Client: How does a small protein grip a surface of strands and loops, where greasy side chains sit among backbone groups that need hydrogen-bond partners? The target is deoxyuridine 5'-triphosphate nucleotidohydrolase from Paramormyrops kingsleyae, and the binder is a 92-residue minibinder.

Target: MQIRRHGRGYLFKCAKLPNRGTAGSAGLDLYCVEAAVLLPHIVTKFFTDIGVQCPLGHYGHVCPRSSLALKGVIILAGVIDSDYQGSTQVVLENTSDELATVEKHDRIAQLLVKPVHMGTVIEVPRPQQITQRGEGGFGSTDVSGAKVWV

Starting binder: GPSFEELKDEIEDLYEMAKSLSKEQLNDPEIEALFMEAMQDILEDMFEEFPDIEDEEDEEEFEELFDLFMDFARFFNNNGVIFPFVFDDDDD

Consultant: The starting design lays helix 4 over the target's Leu39, Pro40 and Ile42, while the following loop pairs its backbone with target Ala35, Val37 and Lys45. All structures and binding effects here come from calculation, not experiment.

Client: Take p.Asn77Gln + p.Val86Lys in the binder. Asn77, on helix 4, packs against target Val43 and hydrogen-bonds to its backbone; Val86, in the loop, touches target Glu34.

Consultant: Predicted binding is greatly reduced, and no reliable bound arrangement emerges. Glutamine may be too long for asparagine's hydrogen bond, but either mutation could be responsible. The starting design remains the current lead.

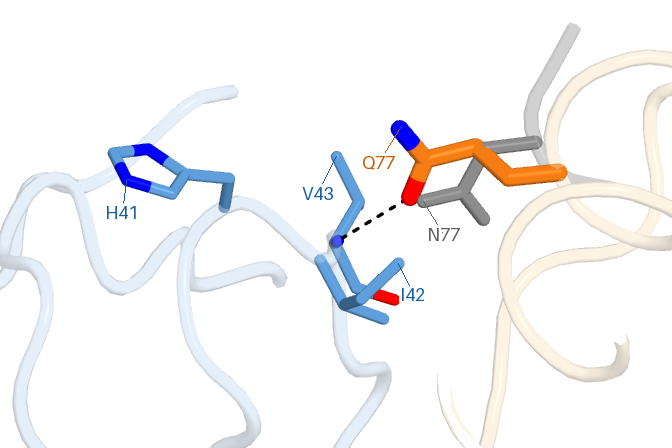
Binder p.Asn77Gln near target His41, Ile42 and Val43, with old side chains gray, new ones orange and target residues blue in all close-ups. Each close-up shows one of several predicted models, with close polar atoms joined by dashes; the text follows the consensus of the predictions, so the two can differ.

Client: What about p.Ile82Val + p.Phe87Met, both in the loop? Ile82 rests on target Val43, Thr44 and Lys45. Phe87 pairs backbones with target Ala35 and covers Val37.

Consultant: Predicted binding is essentially unchanged, so neither is kept. Val82 retains the same partners, and Met87 holds the backbone bond while touching target Ala35, Ala36 and Val37. Both positions seem to tolerate another hydrophobic shape.

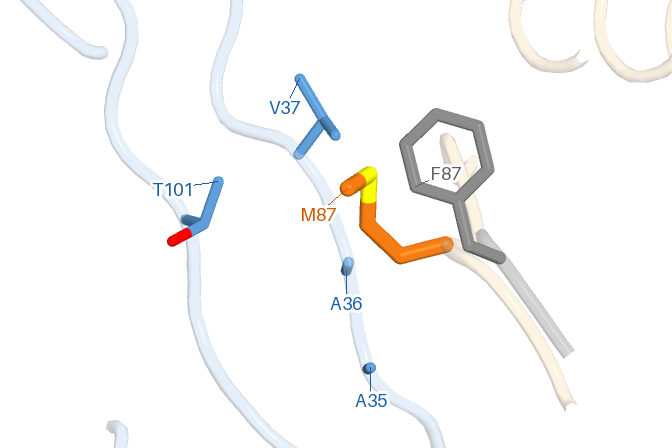
Binder p.Phe87Met beside target Ala35, Ala36, Val37 and Thr101.

Client: And p.Met70Thr + p.Phe85Leu? Met70, on helix 4, touches target Pro40. Phe85, in the loop, pairs backbones with target Val37 and leans on Leu39.

Consultant: This candidate improves predicted binding and becomes the current lead. Thr70 contacts target Ile42 instead. Leu85 keeps the backbone bond and nestles among target Val37, Leu39 and Thr44, while binder Leu43 and Phe47 also reach Val37. Smaller side chains may let the surfaces settle together, though the credit belongs to the pair.

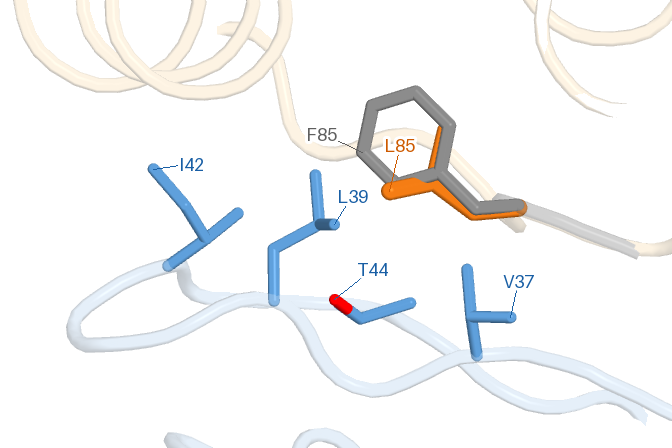
Binder p.Phe85Leu among target Val37, Leu39, Ile42 and Thr44.

Client: Consider p.Asp58Thr + p.Ile82Val. Asp58, on helix 4, has no lasting target contact; Ile82 lies on target Val43, Thr44 and Lys45.

Consultant: Predicted binding is improved, and both mutations join the current lead. Thr58 stays off the interface and Val82 touches what isoleucine does, so the contacts leave the gain unexplained.

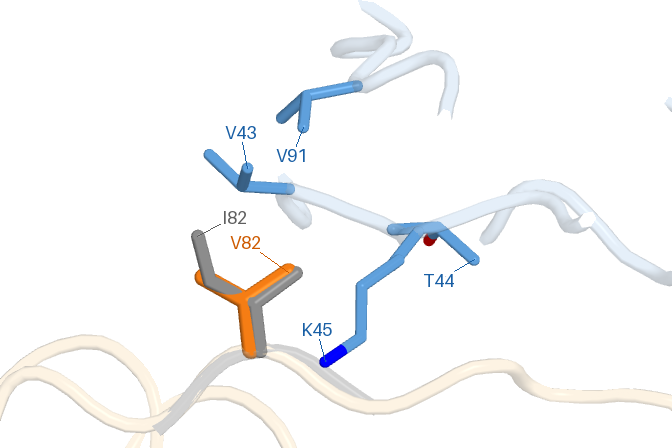
Binder p.Ile82Val with target Val43, Thr44, Lys45 and Val91.

Client: How does p.Ala73Pro + p.Asp88Glu fare? Ala73, on helix 4, sits against target Ile42. Asp88, in the loop, has no steady partner in the current lead.

Consultant: Predicted binding is sharply reduced, with no trustworthy placement of the binder, so the pair is dropped. Proline lacks the amide hydrogen a helix needs and could distort this one where it meets the target.

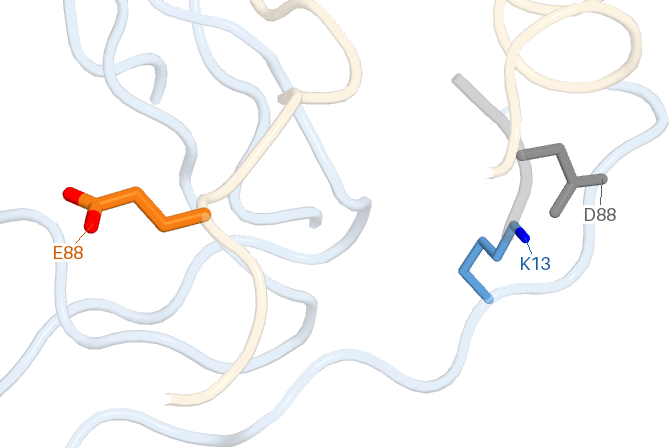
Binder p.Asp88Glu near target Lys13, with the variant laid onto the earlier design's pose.

Client: What of p.Arg74Lys + p.Val86Lys? Arg74, on helix 4, lies against target Ile42, and Val86 against target Glu34.

Consultant: Predicted binding is reduced, and the current lead stands. Lys74 keeps that contact and hydrogen-bonds to the backbone of target His41. Lys86 touches Glu34, but no salt bridge appears. Binder Phe47 gains target Leu99, while binder Leu85 loses Val37, perhaps loosening the loop. Since Lys86 permits a defined complex here, Gln77 looks the likelier culprit earlier.

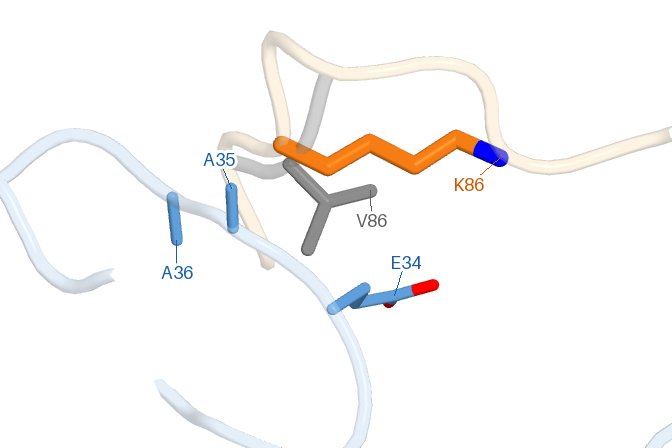
Binder p.Val86Lys beside target Glu34, Ala35 and Ala36.

Client: Now p.Leu43Ile + p.Thr70Ile. Binder Leu43, on helix 3, meets target Val37, and Thr70 meets target Ile42.

Consultant: The pair reduces predicted binding and is set aside. Ile70 spreads over target Leu39, Pro40 and Ile42, and binder Phe47 reaches Leu99. But Ile43 only grazes target Val37 and Leu39, and binder Leu85 loses Thr44. Branching nearer the backbone may spoil the fit at position 43.

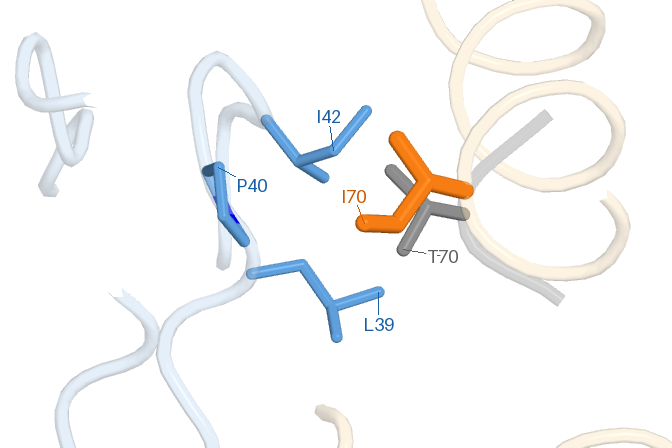
Binder p.Thr70Ile against target Leu39, Pro40 and Ile42.

Client: And p.Phe69Leu + p.Phe87Tyr? Phe69, on helix 4, covers target Leu39. Phe87 pairs backbones with target Ala35 and lies along Ala35, Ala36 and Val37.

Consultant: Predicted binding is about the same, so neither is adopted. Leu69 merely brushes Leu39, suggesting some slack there. Tyr87 reproduces phenylalanine's contacts, with no hydrogen bond to the target from its hydroxyl.

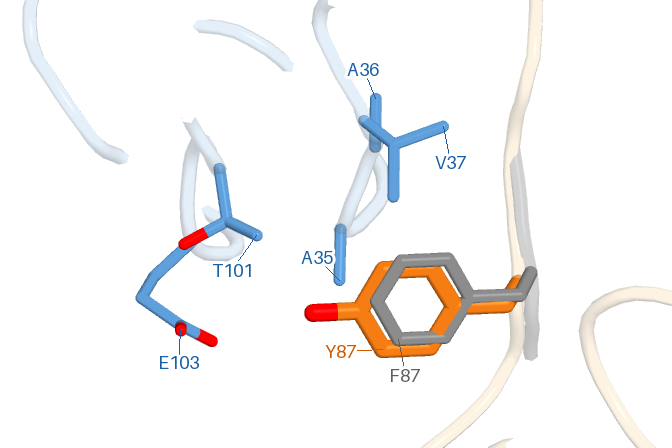
Binder p.Phe87Tyr with target Ala35, Ala36, Val37, Thr101 and Glu103.

Client: What happens with p.Phe83Leu + p.Phe87Thr? These loop residues pair backbones with target Lys45 and Ala35 respectively, and Phe87 also covers target Ala35 through Val37.

Consultant: Predicted binding is improved, making this the current lead. Both pairings persist. Thr87 still touches target Ala36 and Val37 and adds a side-chain hydrogen bond to the Ala35 backbone, while binder Phe47 gains target Thr101. A short hydroxyl side chain plausibly suits exposed backbone, although Leu83 may contribute too.

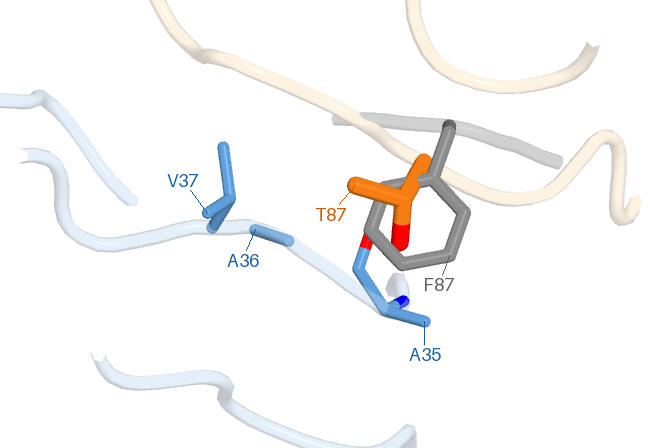
Binder p.Phe87Thr beside target Ala35, Ala36 and Val37.

Client: Take p.Asn78Asp + p.Pro84Asn. Asn78, on helix 4, has no steady target contact. Pro84, in the loop, rests on the target's Lys45 and Phe47.

Consultant: Predicted binding is reduced, so both are discarded. Asp78 finds no partner; Asn84 keeps proline's and hydrogen-bonds to the Lys45 backbone. Binder Phe47 trades target Thr101 for Leu99 and binder Phe66 gains Pro40, but binder Thr70 and Leu85 lose Leu39 and Thr44 respectively. Proline's stiffness may matter more than an extra bond.

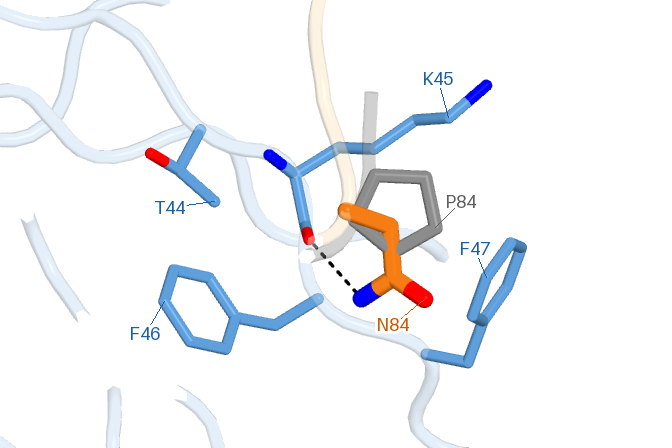
Binder p.Pro84Asn near target Thr44, Lys45, Phe46 and Phe47.

Client: How about p.Phe4Tyr + p.Met36Glu, on helices 1 and 3? Neither original residue steadily touches the target.

Consultant: Predicted binding is effectively unchanged, and the current lead stays. The replacements also sit off the interface, which probably explains it.

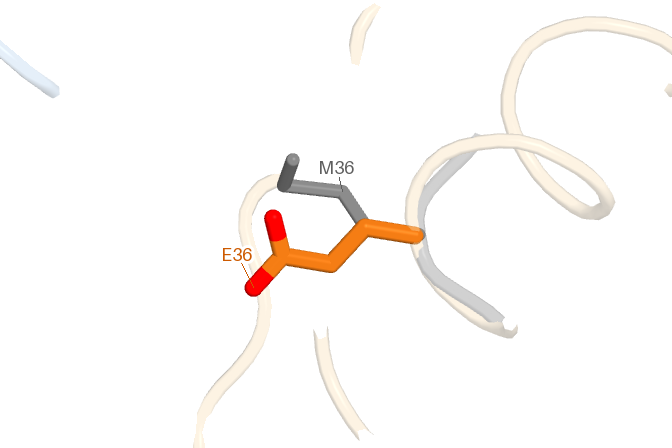
Binder p.Met36Glu, with no target residue close enough to draw.

Client: And p.Leu43Phe + p.Asp91Pro? Binder Leu43 contacts target Val37, while Asp91, near the chain's end, skims target Leu11.

Consultant: This candidate greatly reduces predicted binding and is not kept. Phe43 still meets Val37, and Pro91 has no steady contact. Binder Phe66 gains target Pro40, but binder Phe47 and Thr70 lose Thr101 and Leu39 respectively. The bulky ring may nudge the helices out of position, though proline's part is unresolved.

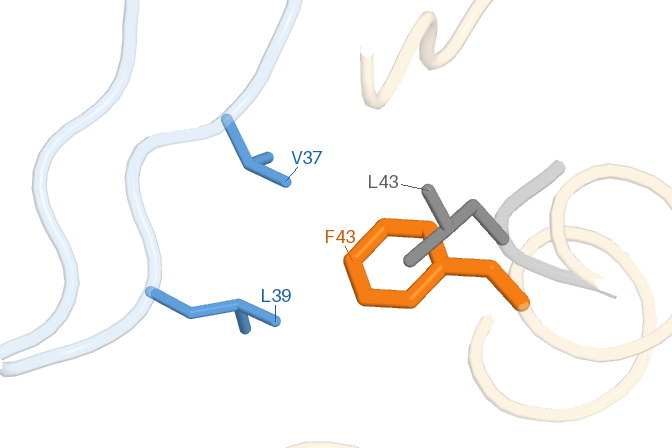
Binder p.Leu43Phe near target Val37 and Leu39.

Client: Consider p.Ala73Ser + p.Val82Asn. Ala73 touches target Ile42, and Val82 lies over target Val43, Thr44 and Lys45.

Consultant: Predicted binding is severely reduced, no dependable complex emerges, and the pair is dropped. Both mutations put polar groups where nonpolar side chains pack, probably shedding water without finding compensating hydrogen bonds.

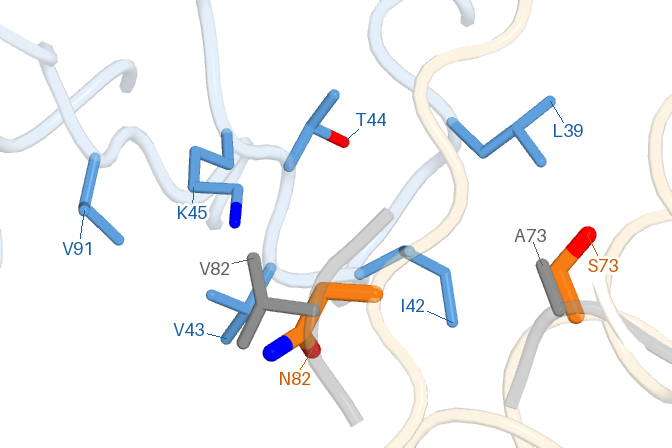
Binder p.Ala73Ser + p.Val82Asn with target Leu39, Ile42, Val43, Thr44, Lys45 and Val91.

Client: What about p.Leu43Glu + p.Val86Ile? Binder Leu43 sits on target Val37, and Val86 on target Glu34.

Consultant: Predicted binding is reduced by a wide margin, leaving the current lead in place. Glu43 puts a charge against greasy Val37, a likely penalty, and Ile86 only grazes target Ala35 and Ala36. Binder Phe47 shifts from target Thr101 to Leu99 and binder Phe66 gains Pro40, while binder Thr70 and Leu85 lose Leu39 and Val37 respectively.

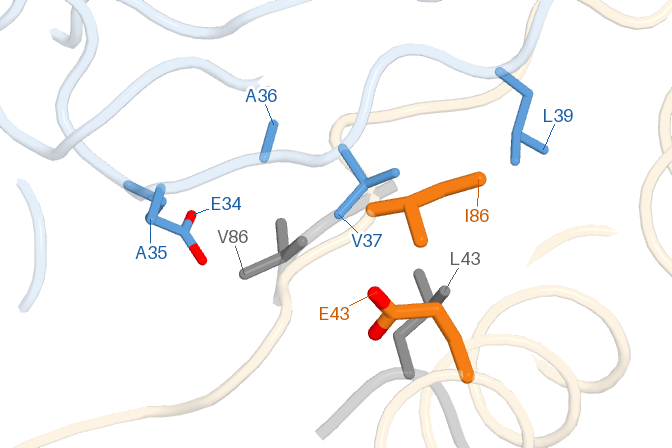
Binder p.Leu43Glu + p.Val86Ile with target Glu34, Ala35, Ala36, Val37 and Leu39.

Client: And p.Leu83Phe + p.Asp88Glu? Leu83 pairs backbones with target Lys45, and Asp88 now brushes target Ala35.

Consultant: Predicted binding is reduced, so neither carries forward. Phe83 keeps the pairing and Glu88 packs against Ala35, but binder Phe47 loses target Thr101. Those contacts explain little. The complex does hold with Glu88, which points toward Pro73 as the earlier disruptor.

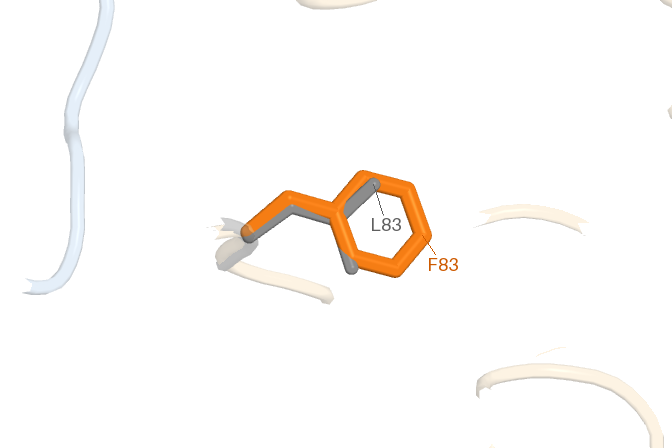
Binder p.Leu83Phe, with no target residue near enough to show.

Client: What of p.Val82Trp + p.Thr87Phe? Val82 covers target Val43, Thr44 and Lys45. Thr87 hydrogen-bonds to target Ala35 through backbone and side chain, and touches Ala36 and Val37.

Consultant: Predicted binding is reduced, and the current lead holds. Trp82 pairs backbones with Lys45 but packs only on Val43. Phe87 loses the side-chain bond and Ala36. Binder Thr70 leaves target Leu39 and Ile42, and binder Phe47 leaves Thr101, despite new contacts to target Pro40, Ile42 and Leu99. The large rings may shift the whole fit.

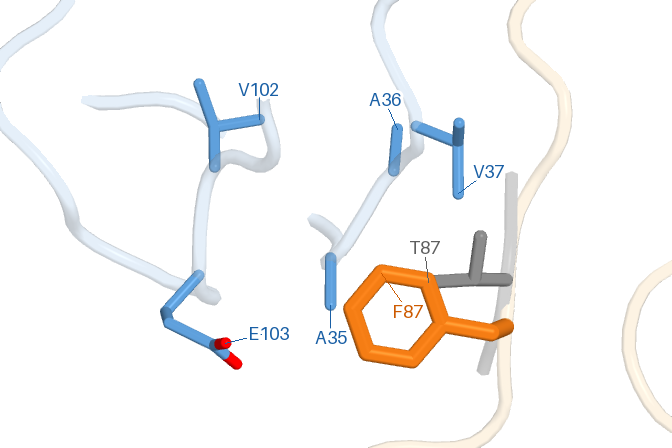
Binder p.Thr87Phe near target Ala35, Ala36, Val37, Val102 and Glu103.

Client: Which design is best overall?

Consultant: The one carrying p.Asp58Thr + p.Met70Thr + p.Ile82Val + p.Phe83Leu + p.Phe85Leu + p.Phe87Thr. Its predicted binding is greatly improved over the start, and its interface is modelled with confidence.

Final binder: GPSFEELKDEIEDLYEMAKSLSKEQLNDPEIEALFMEAMQDILEDMFEEFPDIEDEETEEEFEELFDLFTDFARFFNNNGVVLPLVTDDDDD

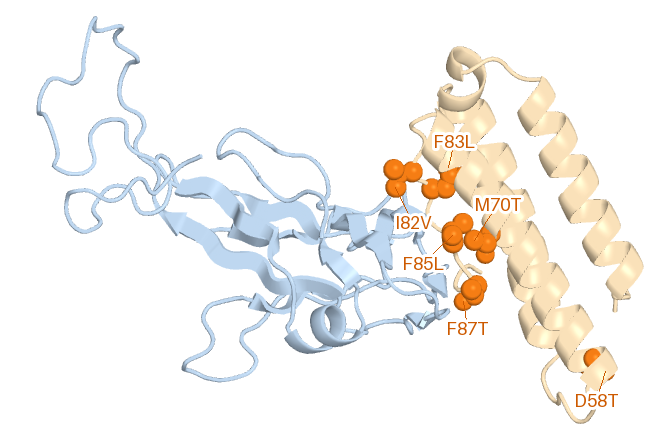
The whole final complex, with the target pale blue, the binder pale orange and side chains that differ from the start as orange spheres.

Client: So what does this target want from a binder?

Consultant: The predictions favor a loop whose residues 83, 85 and 87 pair backbones with target Lys45, Val37 and Ala35. Compact side chains suit it: valine at 82, leucine at 83 and 85, proline at 84, valine at 86 and threonine's hydroxyl at 87.

They also favor hydrophobic cover for target Val37 from binder Leu43 and Phe47, and for target Leu39 and Ile42 from binder Phe66, Phe69, Thr70 and Ala73. Binder Arg74 and Asn77 supply hydrogen bonds to the backbone of target His41 and Val43.

Because mutations come in pairs, the warnings are inferences. The predictions disfavor charge, bulk or beta-branching at binder position 43, proline or serine at 73, a longer amide at 77, and polar or oversized side chains at 82. A new contact seems to help little when it unsettles the surrounding packing.